# Substitutions in a minibinder designed against THEM4

The target was human acyl-coenzyme A thioesterase THEM4: MSDPEHDETLDQAWLNDHSEYQRNFVHGLRNAGGLHLQYHLAGDRVITSWVASEEHAGFPGFVHGGLIAAVLDDVMGRCSVLHRRWVVTGRMEARFREVAPLGVALRVEAWTTRFTRRVMQAQSRMSLADGTVVAEATGTYLPIPGSLLGRMHQAWPGFADYTDEPE

The starting design was an 82-residue helical minibinder: SKLEELLKEAEETKKEIEEALKNPKDREKAFVLMGKFGHIVHLMNKEYKKNPNPSEKDKEMLEKVYEMAKELTKEYFKEMKQ

The site spanned target strands containing His40, Ser49 and Arg107, together with neighbouring loops. From the binder's second helix, Phe31 lay against the strands, while His42 hydrogen-bonded to target His36 and Glu55. From its third helix, Tyr66 rested on target Leu29 and Arg30, and Tyr76 and Phe77 reached target His40 and Leu41, respectively.

All structures and binding effects described here were computed, and none has been tested by experiment. Each mutant was compared with the template, meaning the best design up to that point. Substitutions always refer to the binder.

## Ala69Ile

Ala69Ile, in the third helix, left predicted binding about the same. Alanine had only grazed target Leu29 and Gln38, whereas the larger isoleucine packed against both. Elsewhere, binder His39 stopped packing on target Ser53. The added nonpolar contact brought no net advantage, and the template was unchanged.

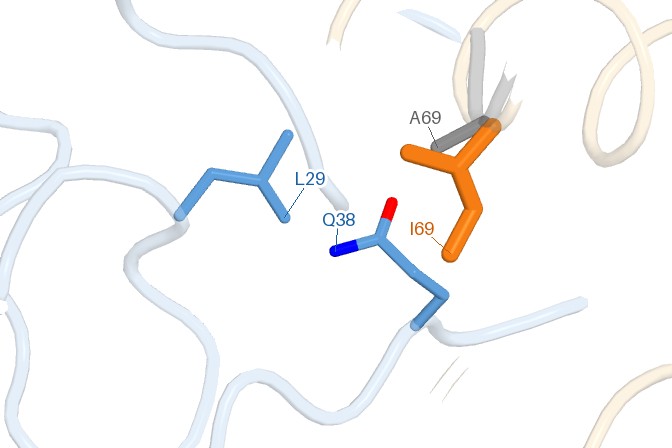
Ala69Ile beside target Leu29 and Gln38, with the old side chain in gray, the new one in orange and target residues in blue. Dashes in these pictures mark polar contacts in a single prediction; only those that persist from model to model count as bonds in the text.

## Val32Ala

The Val32Ala mutant ranked level with the template and was not kept. Valine, in the second helix, had brushed target Ser49 and Ala105, and alanine made no steady contact. That marginal touch apparently contributed little.

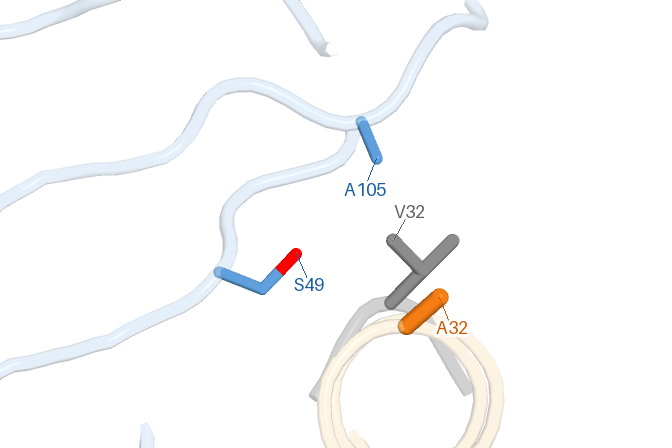
Val32Ala with target Ser49 and Ala105.

## His42Asn, Glu63Arg, Tyr66Arg and Thr73Ala

Together, His42Asn, Glu63Arg, Tyr66Arg and Thr73Ala were predicted to bind worse. The mutant could not be placed reliably on the target, so only the old contacts were informative. His42 had hydrogen-bonded to target Gly34, His36 and Glu55, and Thr73 had lain against target Gln12 and His40. Glu63 had formed a salt bridge with target Arg30, on which Tyr66 also packed. Arginines at both positions may have repelled Arg30, although no substitution could be blamed individually.

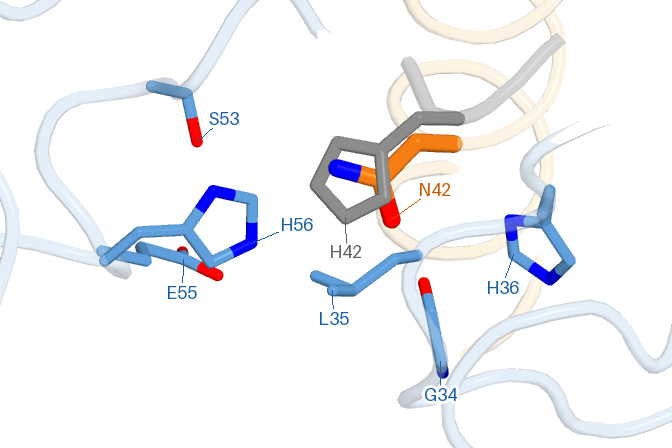
His42Asn with target Gly34, Leu35, His36, Ser53, Glu55 and His56.

## Phe31Tyr, Gly35Asp and Tyr66Arg

The mutant carrying Phe31Tyr, Gly35Asp and Tyr66Arg ranked worse, and its binding position was uncertain. Phe31 had covered target Ile47, Thr48, Ser49 and Arg107, while Gly35 had lain just within reach of target Ser49 and Val51. A hydroxyl or carboxylate might have been hard to accommodate there, and Tyr66Arg again removed the ring from target Leu29 and Arg30. These effects could not be separated.

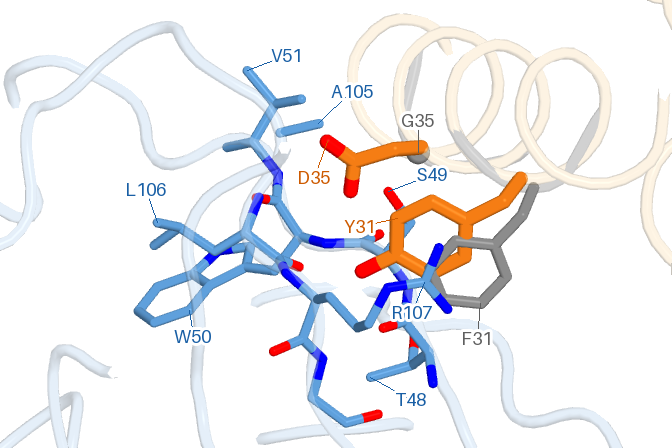
Phe31Tyr and Gly35Asp, overlaid on the template's pose, near target Thr48 to Val51 and Ala105 to Val108.

## Asn45Lys, Tyr66Trp and Lys81Ala

Asn45Lys, Tyr66Trp and Lys81Ala produced a poorer predicted binder with no dependable pose. Asn45 had rested on target His36, Tyr66 had hydrogen-bonded to the backbone of target Leu29, and Lys81 had paired with target Glu8. Tryptophan is aromatic but lacks tyrosine's hydroxyl, and alanine cannot form a salt bridge. Either loss, or the longer side chain at position 45, could have mattered.

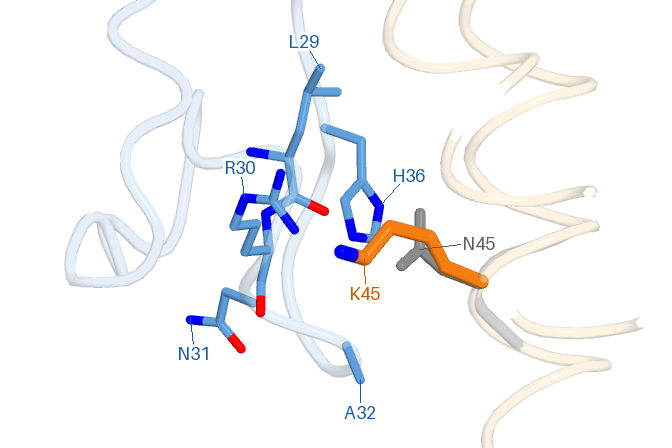
Asn45Lys, overlaid on the template's pose, near target Leu29 to Ala32 and His36.

## Gly35Asp

On its own, Gly35Asp was predicted to bind more weakly, and no trustworthy complex emerged. Glycine lets a helix approach another surface closely, here at target Ser49 and Val51. Aspartate probably crowded that approach or buried an unpaired charge. This substitution could therefore have been enough to explain the earlier mutant that contained it.

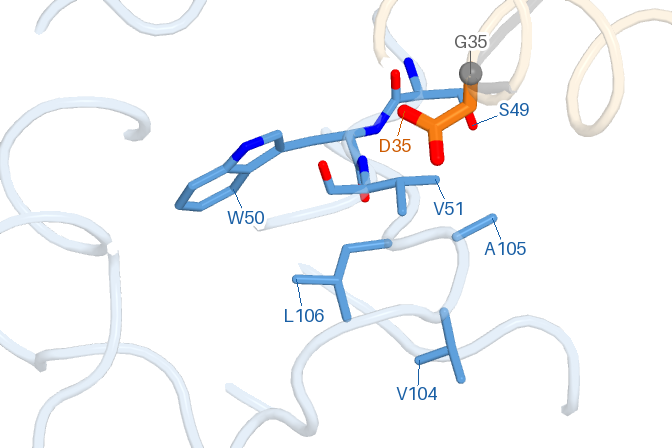
Gly35Asp, overlaid on the template's pose, near target Ser49 to Val51 and Val104 to Leu106.

## Val32Thr, Tyr66His, Thr73Tyr and Phe77Leu

Combining Val32Thr, Tyr66His, Thr73Tyr and Phe77Leu gave a mutant that ranked worse and lacked a well-defined placement. Val32 had been peripheral, but the other substitutions altered established contacts. They shortened the side chain at target Leu29, added bulk near target Gln12 and His40, and removed the ring lying on target Glu8, Thr9, Gln12 and Leu41. Which of these mattered remained unresolved.

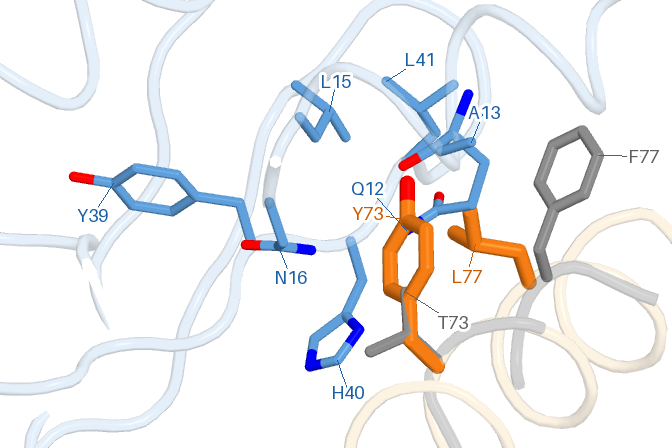
Thr73Tyr and Phe77Leu, overlaid on the template's pose, near target Gln12, Ala13, Leu15, Asn16 and Tyr39 to Leu41.

## Gly35Gln

Gly35Gln was also a poorer predicted binder, with an uncertain position on the target. Because glutamine is neutral, charge alone could not explain both results at this position. More likely, the space beside target Ser49 and Val51 was too tight for either polar side chain. The starting design remained the template.

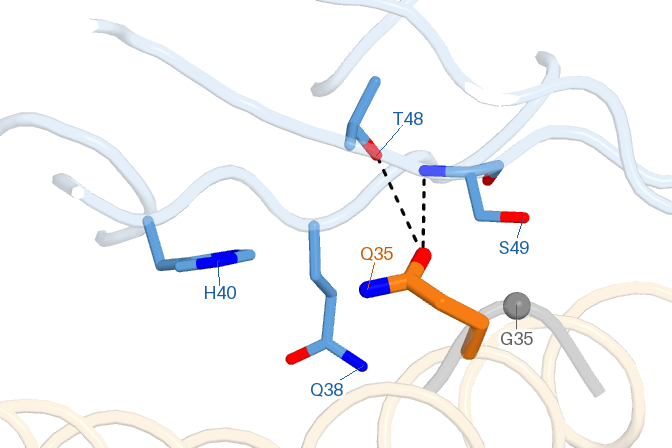
Gly35Gln with target Gln38, His40, Thr48 and Ser49.

## His39Gln, Lys49Tyr and Ala69Ile

With His39Gln, Lys49Tyr and Ala69Ile, the binder was predicted to bind far more tightly, and this mutant became the template. Gln39 still packed on target Val51 but gave up histidine's hydrogen bonds to the Val51 backbone and Ser53. Tyr49 lay against target Ala32, which lysine had scarcely reached, and Ile69 contacted target Asn16, His18, Leu29 and Gln38.

Elsewhere, the backbone of binder Gly35 gained a hydrogen bond to target Ser49, Thr73 gained one to target Asn16, and Tyr66 reached target His18. Binder His42 lost its bond to target Gly34. These shifts suggested that the helices had settled differently. Since Ala69Ile alone had been neutral, the gain probably required at least one of the other substitutions.

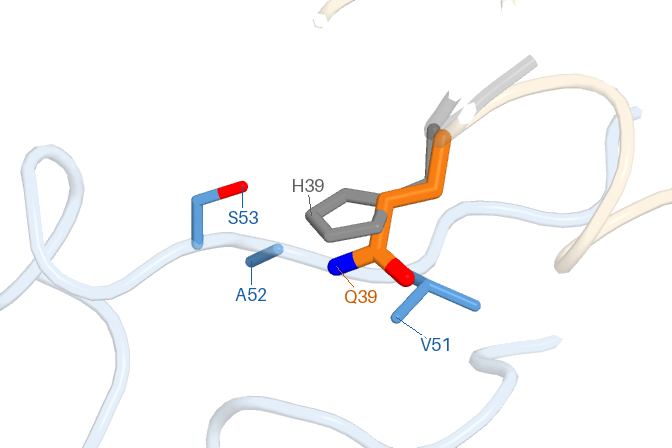
His39Gln with target Val51, Ala52 and Ser53.

## Gly38Ala

Gly38Ala made no appreciable difference to the ranking and was not carried forward. Glycine had been in slight contact with target Gln38, and alanine also skimmed target Ser49. Among other small shifts, binder His42 traded packing on target His56 for His36. This position in the second helix apparently had room for a methyl group but gained nothing from it.

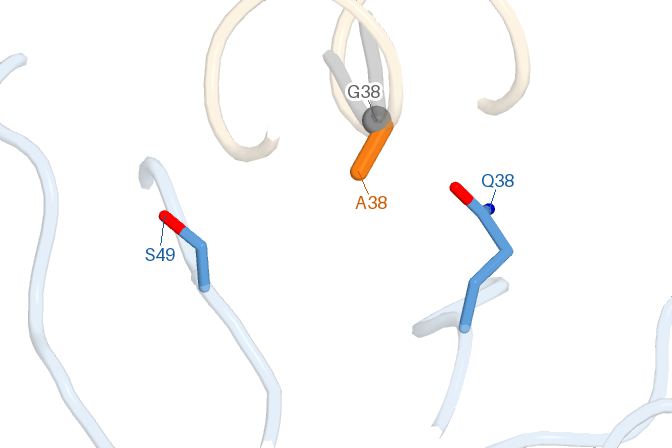
Gly38Ala with target Gln38 and Ser49.

## Lys36Met, Tyr66Asp and Met80Leu

The Lys36Met, Tyr66Asp and Met80Leu mutant was predicted to bind worse. Met36, like lysine, hardly reached target Val51, and Leu80 packed on target Ala42 where methionine had grazed Leu41. Asp66 formed a salt bridge with target Arg30, but tyrosine's packing on His18, Leu29 and Arg30 disappeared, as did its bond to the Leu29 backbone. Binder Glu63 also lost its own bridge to Arg30. One ion pair thus seemed to replace another at the expense of the ring, a plausible but unisolated cause.

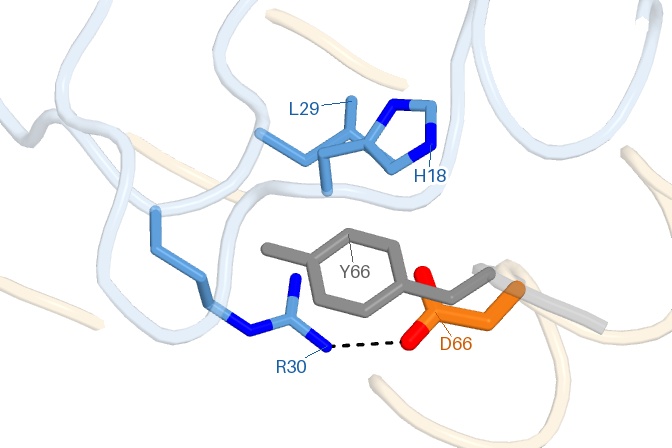
Tyr66Asp with target His18, Leu29 and Arg30.

## Thr73Lys

Thr73Lys ranked better and was adopted into the template. Threonine had hydrogen-bonded to target Asn16, whereas lysine bonded to the backbone of target Tyr39. Binder Phe77 gained contact with target Asp11, while Tyr66 and Lys70 left target His18. The improvement belonged to this substitution, perhaps because a long, flexible side chain could reach a backbone carbonyl unavailable to threonine.

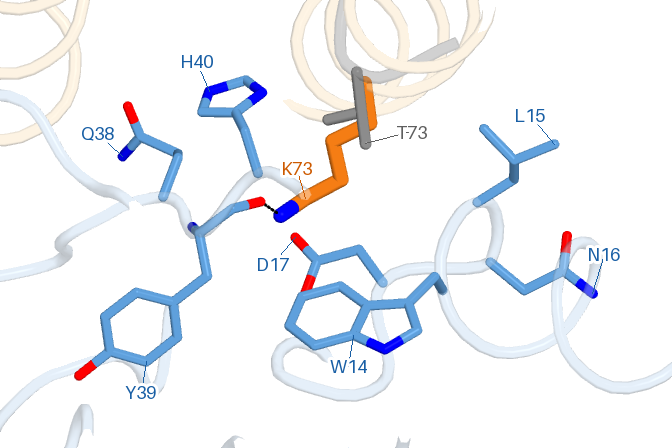
Thr73Lys with target Trp14 to Asp17 and Gln38 to His40.

## Asp26Leu, Arg27Glu, Leu43Lys and Leu62Ile

Asp26Leu, Arg27Glu, Leu43Lys and Leu62Ile gave a better predicted binder, and all four were carried forward. Positions 26, 43 and 62 had no persistent target contact before or after. Arg27 had none either, but Glu27, early in the second helix, formed a salt bridge with target Arg107. Binder Asn45 also gained a hydrogen bond to the backbone of target Leu29, and Lys73 now packed on target Leu15. The charge reversal offered the most direct explanation, although indirect effects of the other substitutions could not be excluded.

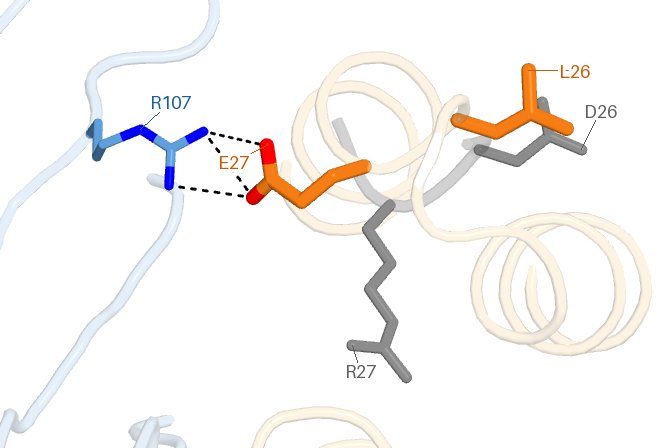
Arg27Glu and Asp26Leu with target Arg107.

## Glu27Ala, Phe31His and Lys73Tyr

Predicted binding was far worse with Glu27Ala, Phe31His and Lys73Tyr. Ala27 lost the salt bridge to target Arg107. His31 retained contact with target Ser49 and Arg107, but not phenylalanine's packing on the nonpolar Ala105 and Leu106. Tyr73 left target Leu15 to lie along Gln38, Tyr39 and His40, bonding to the Gln38 backbone, while binder Met34 lost contact with His40. The new contacts apparently did not compensate for these losses, whose individual shares were unknown.

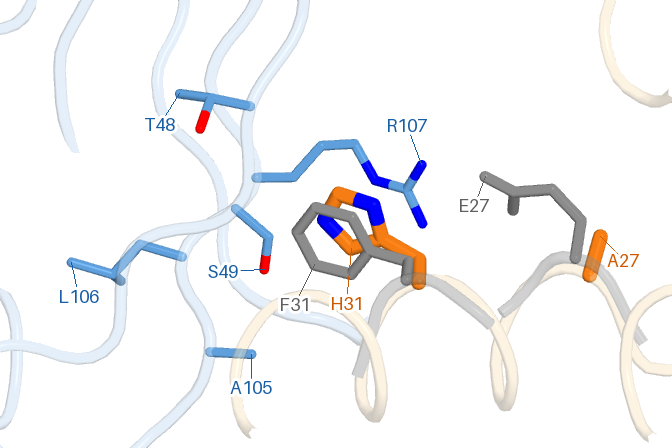
Phe31His and Glu27Ala with target Thr48, Ser49 and Ala105 to Arg107.

## Lys70Arg

Lys70Arg ranked about the same as the template, which was retained. Lysine, in the third helix, had formed a salt bridge with target Asp17, whereas arginine only brushed target Glu20. The bridge therefore seemed dispensable, at least while the positive charge remained.

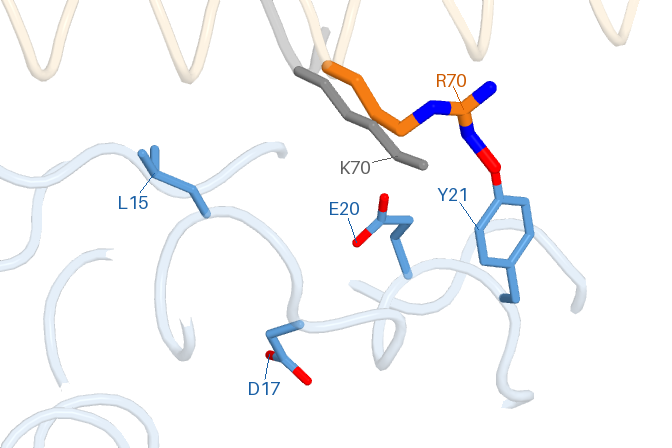
Lys70Arg with target Leu15, Asp17, Glu20 and Tyr21.

## Gln39Asn, Tyr49Lys, Lys73Asn and Phe77Ala

The mutant with Gln39Asn, Tyr49Lys, Lys73Asn and Phe77Ala ranked far worse. Asn39 stayed on target Val51 and added a hydrogen bond to Ser53, while Asn73 exchanged packing on target Leu15 for Gln12 and bonded to Gln38 and His40. Lys49 kept contact with target Ala32 but not Arg30. Ala77 only grazed target Gln12 and Leu41, where phenylalanine had covered Glu8, Leu10 and Leu41. Binder Phe31, Ile69 and Tyr76 also lost some packing. The combination suggested that new hydrogen bonds were a poor exchange for aromatic and aliphatic contact.

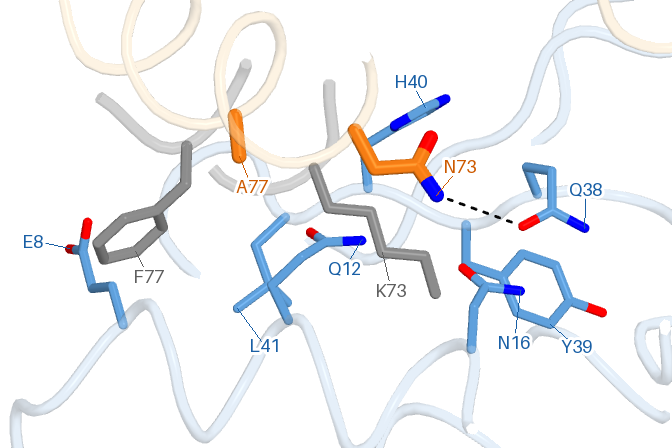
Lys73Asn and Phe77Ala with target Glu8, Gln12, Asn16 and Gln38 to Leu41.

## The final design and what the site favoured

The best design carried Asp26Leu, Arg27Glu, His39Gln, Leu43Lys, Lys49Tyr, Leu62Ile, Ala69Ile and Thr73Lys. It was predicted to bind far better than the starting design, and its interface was modelled with confidence.

Its sequence was: SKLEELLKEAEETKKEIEEALKNPKLEEKAFVLMGKFGQIVHKMNKEYYKNPNPSEKDKEMIEKVYEMIKELKKEYFKEMKQ

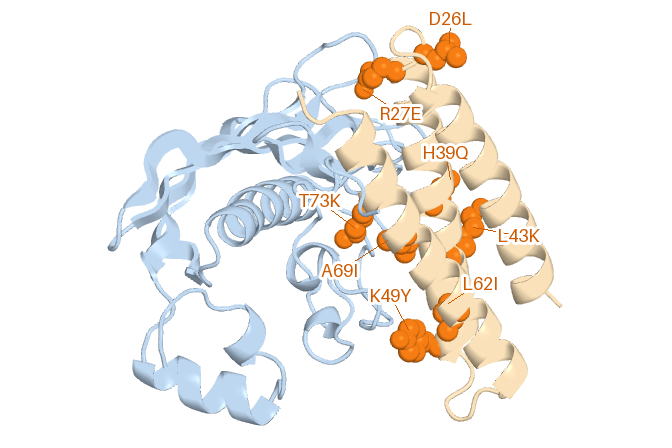
The final complex, with the target in pale blue, the binder in pale orange and side chains that differ from the start as orange spheres.

Along the binder's second helix, the predictions favoured glycine at position 35, close to target Ser49, with Phe31 covering target Ala105 and Leu106 and an acidic residue at 27 facing target Arg107. His42 supplied hydrogen bonds to target His36 and Glu55. Gln39 on target Val51 and Tyr49 on target Arg30 and Ala32 belonged to the largest gain, which also included Ile69.

Along the third helix, they favoured Tyr66 and Ile69 against target Leu29, Glu63 opposite target Arg30, lysine at 73, and the aromatic Tyr76 and Phe77 around target Leu41. Only Gly35 and Lys73 were supported by single substitutions; the other preferences rested on combined mutants or modelled contacts. Positions 32, 38 and 70 tolerated the conservative changes tried.

The predictions argued most clearly against aspartate or glutamine at position 35. Less directly, they argued against positive charge facing target Arg30, and against replacing the rings at positions 31, 66 and 77, even where the mutant gained a hydrogen bond or salt bridge.